Client: The target is the Pcc1-like subunit of the KEOPS complex from Candidatus Woesearchaeota. Its site spans beta strands, adjoining loops and part of a helix, and the binder is an antibody Fv.

Target: MIYSAKIRIYKNPSIIYKCFSSESKNLKTDRSSYTIKKSKDYVEFDIKANDSVALRATINSITKLLTVYEKIEGLKK

Starting design: VH: EVQLVQSGAEVKKPGASVKVSCKASGYNLSFYDIHWVRQAPGQGLEWIGGIEPYNGKTVYRRKFQGRVTMTADTSTSTVYMELSSLRSEDTAVYYCARENTFMPLGVWGQGTLVTVSS VL: DVQVTQSPSSLSASVGDRVTITCRSSQSIDDSDEPVSLSWYLHKPGKAPQLLIYEEDNRASGVPDRFSGSGSGTDFTLTISSLQPEDFATYYCMQTYGDLLTFGQGTKVEIK

Consultant: Every structure and binding outcome here is a computer prediction, not a measurement. Numbering is sequential along each chain. Binder residues carry VH or VL; all others are the target's.

Client: The first mutant has VH Phe31→Lys and VL Ser32→Glu. The phenylalanine lies across Arg31–Ser33 and Lys48–Asn50, and the serine pairs backbones with Lys40. Should it bind worse than the start?

Consultant: Yes, far worse, by prediction. No reliable pose emerges. Losing the ring's broad packing may matter, though either substitution could be responsible.

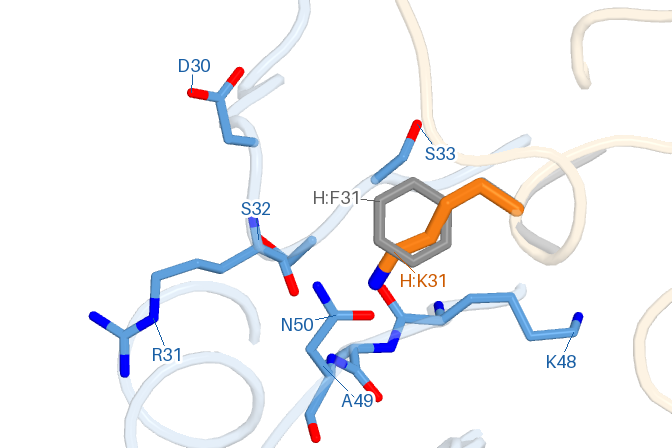
VH Phe31→Lys overlaid on the earlier pose near Arg31, Ser33 and Lys48, with the old side chain gray, the new orange and target residues blue. The close-ups each come from a single predicted structure, whose polar contacts are dashed; the discussion ignores those that don't recur across predictions.

Client: How does binding shift with VH Thr101→His and VL Val36→Ile? The threonine touches Tyr34 and hydrogen-bonds to Asn26 and Ile36's backbone; the valine pairs backbones with Lys38.

Consultant: It shifts downward in the model. Placement is uncertain, but larger side chains might disturb those backbone pairings.

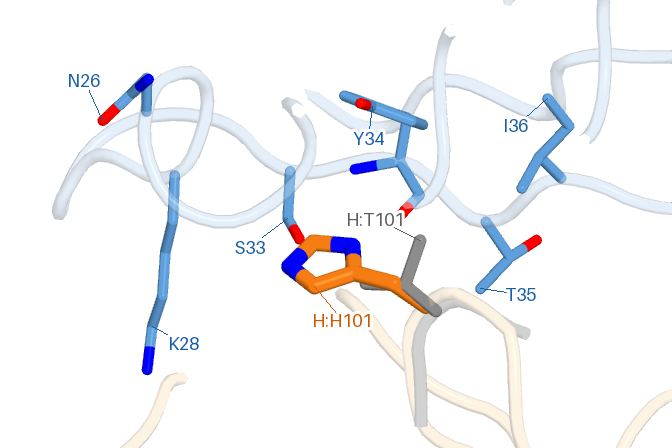
VH Thr101→His near Asn26, Tyr34 and Ile36.

Client: Tell me if VH Asn100→Gln, VH Phe102→Tyr and VL Val36→Pro compromise binding. The asparagine grazes Thr35, the phenylalanine contacts Tyr17, Ser21 and Ile36, and the valine pairs with Lys38.

Consultant: Yes, predicted binding is badly compromised, with no dependable pose. Proline lacks a backbone NH, which could spoil the Lys38 pairing.

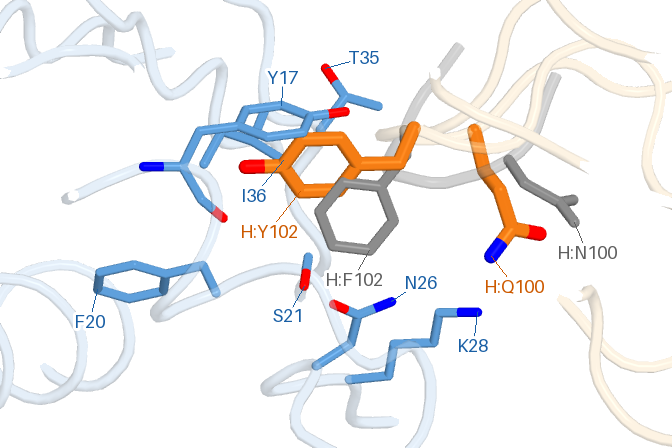
VH Phe102→Tyr and VH Asn100→Gln overlaid on the earlier pose near Tyr17, Thr35 and Ile36.

Client: In which direction do VH Glu99→Gln and VL Ser32→Glu push binding? The original glutamate brushes Thr35; the serine pairs with Lys40.

Consultant: Steeply downward, as modelled, and the pose is unresolved. The recurrence of VL Ser32→Glu makes it suspect, without isolating it.

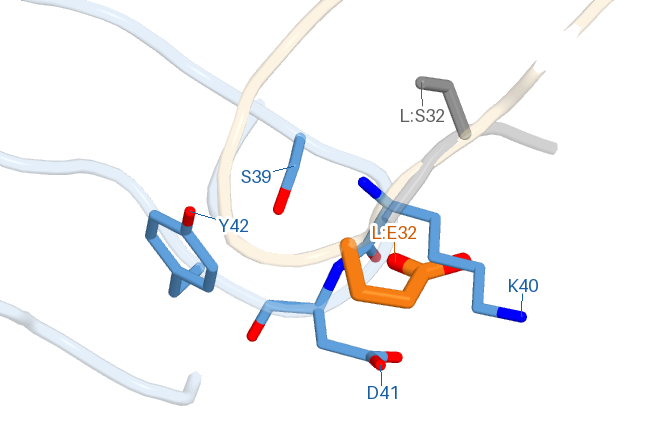
VL Ser32→Glu overlaid on the earlier pose near Lys40 and Asp41.

Client: VH Thr101→Arg and VH Met103→Asn replace the threonine contacting Asn26, Tyr34 and Ile36 and a methionine against Lys37. Should this mutant bind worse?

Consultant: No, it is predicted to bind better and becomes the current lead. Arginine retains the Tyr34 and Ile36 contacts and trades the Asn26 bond for one to Tyr34's backbone; asparagine still meets Lys37. VH Arg98 also no longer sits near Lys28, so reduced repulsion may contribute.

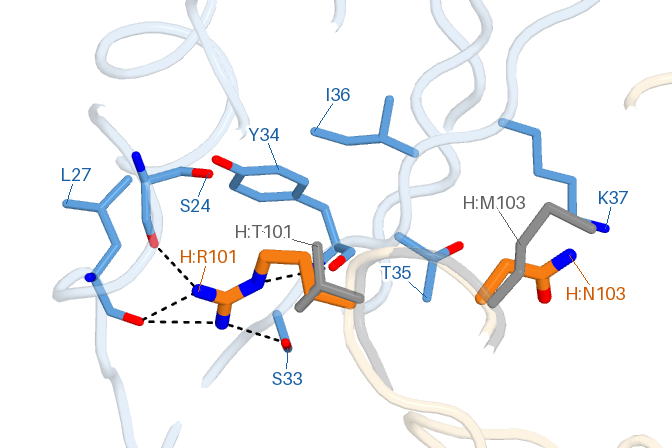
VH Thr101→Arg and VH Met103→Asn near Tyr34, Ile36 and Lys37.

Client: How does binding shift with VH Arg101→Tyr, VH Phe102→Tyr and VH Asn103→Gly? That stretch contacts Tyr17, Phe20, Ser21, Tyr34, Ile36 and Lys37.

Consultant: The prediction shifts far downward. Without a trustworthy pose, I can only suggest that bulky rings and a flexible glycine reshape CDR-H3.

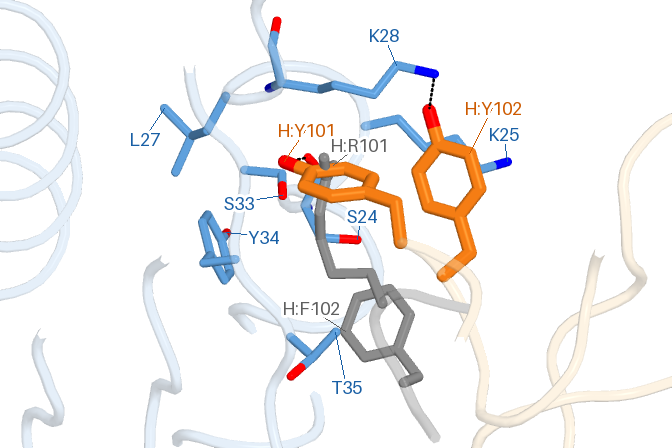
VH Arg101→Tyr and VH Phe102→Tyr near Ser24, Leu27 and Tyr34.

Client: Tell me if VH Arg101→Leu, VH Phe102→Met and VL Ser32→Trp compromise binding. The originals' partners include Tyr34, Phe20 and Lys40, respectively.

Consultant: Yes, severely, the model suggests. It finds no convincing pose, so contacts cannot explain the drop.

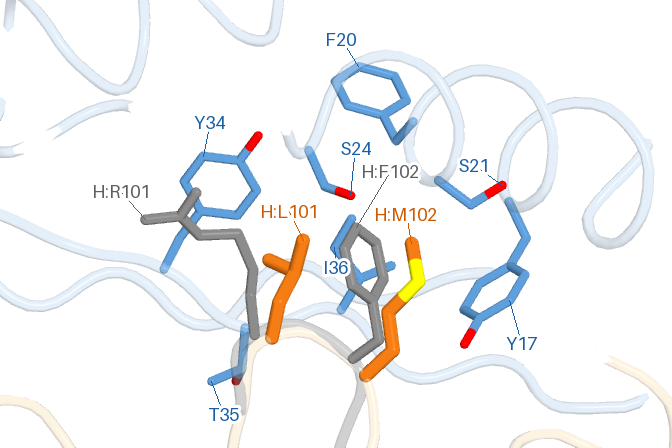
VH Arg101→Leu and VH Phe102→Met near Tyr17, Tyr34 and Ile36.

Client: Which way do VH Phe31→Trp, VH Tyr54→Trp and VH Phe102→Leu push binding? The first ring covers Arg31–Ser33, Lys48 and Ala49; the second, Ile2 and Lys48; the third, Tyr17, Phe20, Ser21 and Ile36.

Consultant: Downward, by prediction. The tryptophans extend their packing and VH Glu99 gains a salt bridge to Lys37. However, leucine misses Phe20, while VH Tyr32 and VH Asn103 lose packing against Ser33 and Lys37, respectively. Those losses may outweigh the gains.

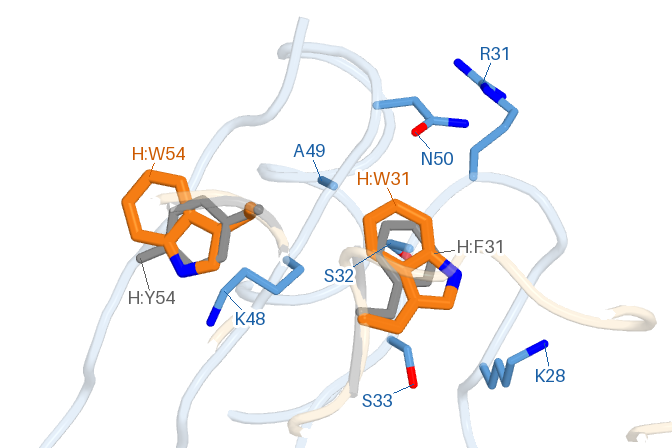
VH Phe31→Trp and VH Tyr54→Trp near Arg31, Ser33 and Lys48.

Client: Should VH Tyr32→Ser with VL Asp31→Glu bind worse than the current lead? The tyrosine rests on Ser33 and Thr35, hydrogen-bonding to the former; the aspartate salt-bridges Lys40.

Consultant: Yes, worse binding is expected. Serine makes no lasting contact and glutamate only skims Lys40, so either loss could account for it.

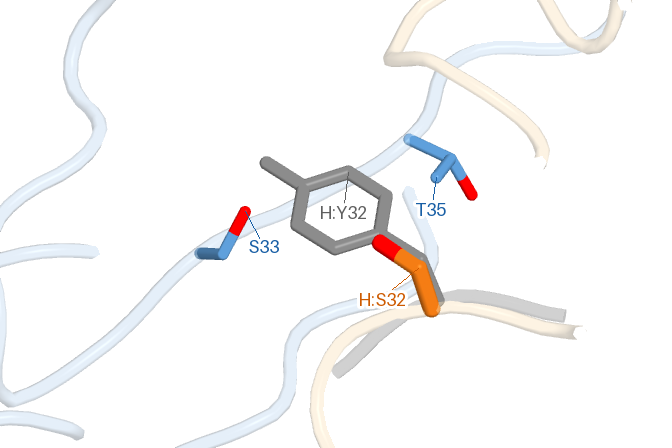
VH Tyr32→Ser near Ser33 and Thr35.

Client: How does binding shift, if at all, with VH Phe102→Tyr and VL Pro35→Tyr? The phenylalanine meets Tyr17, Phe20, Ser21 and Ile36; the proline leans on Lys37.

Consultant: Computed binding falls sharply, with no settled pose. Each mutant containing VH Tyr102 fares this badly, suggesting its hydroxyl fits poorly, though other substitutions always accompany it.

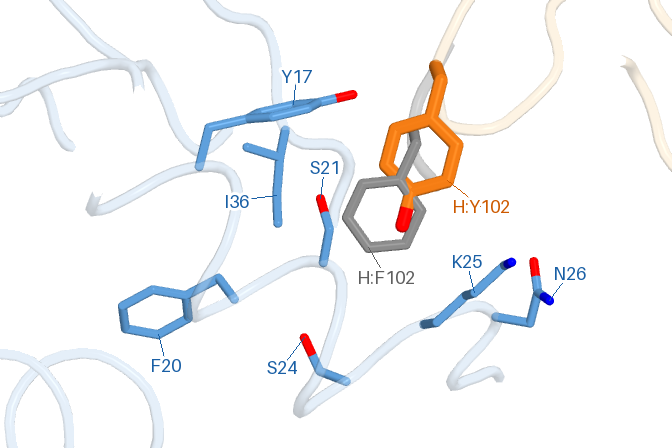
VH Phe102→Tyr near Tyr17, Phe20 and Ile36.

Client: Tell me if VH Tyr32→Phe, VH Pro104→Ala and VL Glu34→Thr compromise binding. The tyrosine contacts Ser33 and Thr35, the proline has no steady partner, and the glutamate grazes Lys38 and Ser39.

Consultant: They don't; they strengthen predicted binding, and all carry forward. Phenylalanine preserves the packing, so the hydroxyl seems dispensable. Alanine stays clear and threonine brushes Ser39. VH Phe102 trades Phe20 for Ser24, and VH Asn103 bonds to Ile36's backbone, so CDR-H3 may sit more favorably.

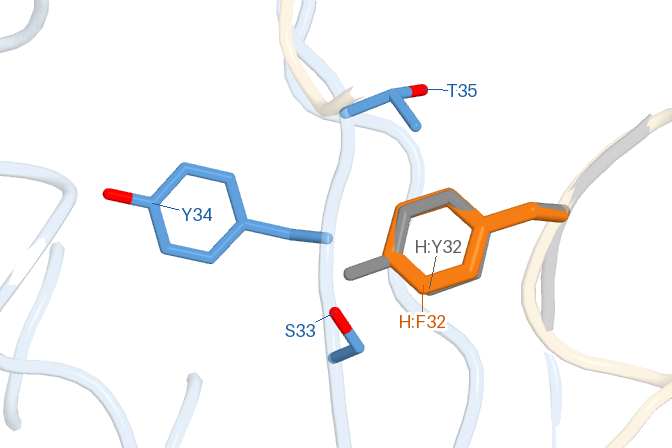
VH Tyr32→Phe near Ser33, Tyr34 and Thr35.

Client: In which direction do VL Tyr54→Arg and VL Glu55→Thr push binding? That framework tyrosine lacks a stable contact; the glutamate touches and hydrogen-bonds to Tyr17.

Consultant: Upward in the model, making this the current lead. Arginine hydrogen-bonds to Ser21's backbone, while threonine keeps only the packing against Tyr17. The long donor side chain may help offset losses: VH Phe102 leaves Tyr17 and Ser24, and VH Asn103 drops its Ile36 bond.

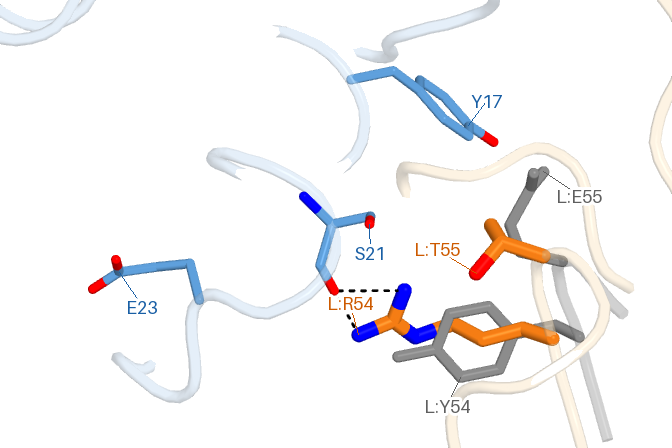
VL Tyr54→Arg and VL Glu55→Thr near Tyr17, Ser21 and Glu23.

Client: Should VL Asp33→Ser with VL Asn58→Ile bind worse? The aspartate salt-bridges Lys40 but lies near Asp41; the asparagine skims Ser21.

Consultant: No, it is expected to bind better, and both stay. Serine hydrogen-bonds to Asp41 and, through its backbone, Ser39. Isoleucine still only skims Ser21, and VL Thr55 gains a bond to Tyr17. Relieving repulsion between the acids plausibly repays the lost salt bridge.

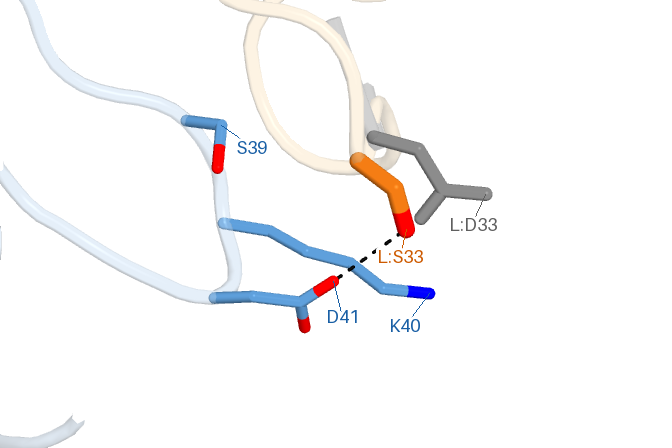
VL Asp33→Ser near Ser39, Lys40 and Asp41.

Client: How does binding shift with VH Gly26→His, VH Phe31→Ser and VL Pro35→Ser? The glycine has no regular partner, the phenylalanine covers Arg31–Ser33 and Lys48–Asn50, and the proline now spans Lys37–Ser39 and Tyr42.

Consultant: Far downward, as computed. Histidine finds no partner, VH Ser31 only bonds to Ser33, and VL Ser35 keeps just Lys37. Neighboring CDR-H1 contacts with Asn50, Ile2 and Ser33 vanish too. Serine is probably too small and polar to replace that packing.

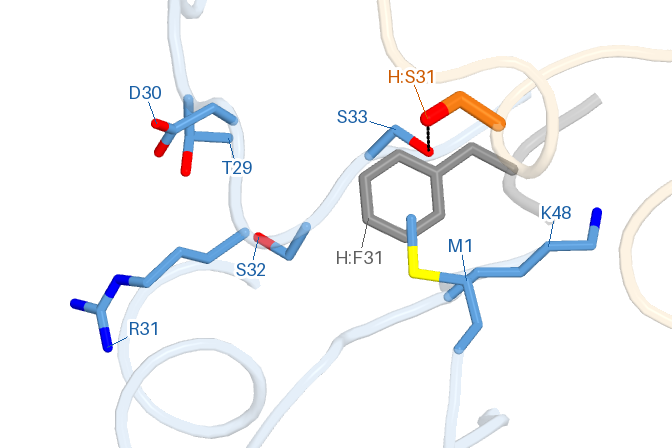
VH Phe31→Ser near Arg31, Ser33 and Lys48.

Client: Tell me if VH Phe32→Ser and VH Arg101→Gln compromise binding. The ring rests on Ser33 and Thr35; the arginine engages Tyr34 and Ile36.

Consultant: Yes, predicted binding is compromised. Glutamine keeps both partners while serine holds neither of the ring's, making the missing ring the likelier cause.

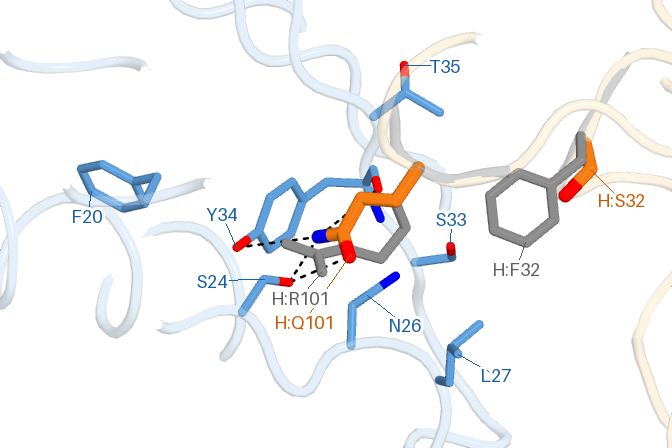
VH Arg101→Gln and VH Phe32→Ser near Ser33, Tyr34 and Thr35.

Client: Which design comes out best overall?

Consultant: The current lead, with a confidently modelled interface and far better predicted binding than the start. Its VH carries Tyr32→Phe, Thr101→Arg, Met103→Asn and Pro104→Ala; its VL carries Asp33→Ser, Glu34→Thr, Tyr54→Arg, Glu55→Thr and Asn58→Ile.

Final design: VH: EVQLVQSGAEVKKPGASVKVSCKASGYNLSFFDIHWVRQAPGQGLEWIGGIEPYNGKTVYRRKFQGRVTMTADTSTSTVYMELSSLRSEDTAVYYCARENRFNALGVWGQGTLVTVSS VL: DVQVTQSPSSLSASVGDRVTITCRSSQSIDDSSTPVSLSWYLHKPGKAPQLLIRTEDIRASGVPDRFSGSGSGTDFTLTISSLQPEDFATYYCMQTYGDLLTFGQGTKVEIK

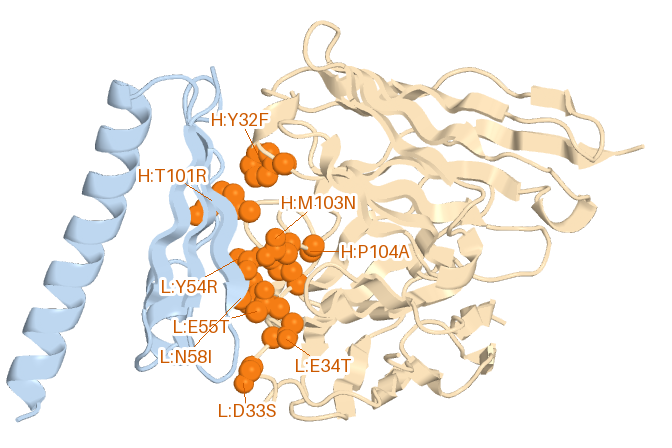
The final complex, with the target pale blue, the binder pale orange and side chains differing from the start as orange spheres.

Client: So what does this target want from a binder?

Consultant: The substitutions come in groups, so individual preferences are inferred. The predictions favor phenylalanines at VH 31, 32 and 102 and proline at VL 35 for packing, with VH Arg101 against Tyr34. They preserve backbone pairing from VH 101, VL 36 and VL 32 to Ile36, Lys38 and Lys40, respectively. They also favor hydrogen bonds from a small, neutral VL 33 to Asp41, VL Arg54 to Ser21, and VL Thr55 to Tyr17. They discourage shrinking the packing residues to serine, replacing VH Phe102 or VL Val36, enlarging VL Ser32, and placing an acid beside Asp41.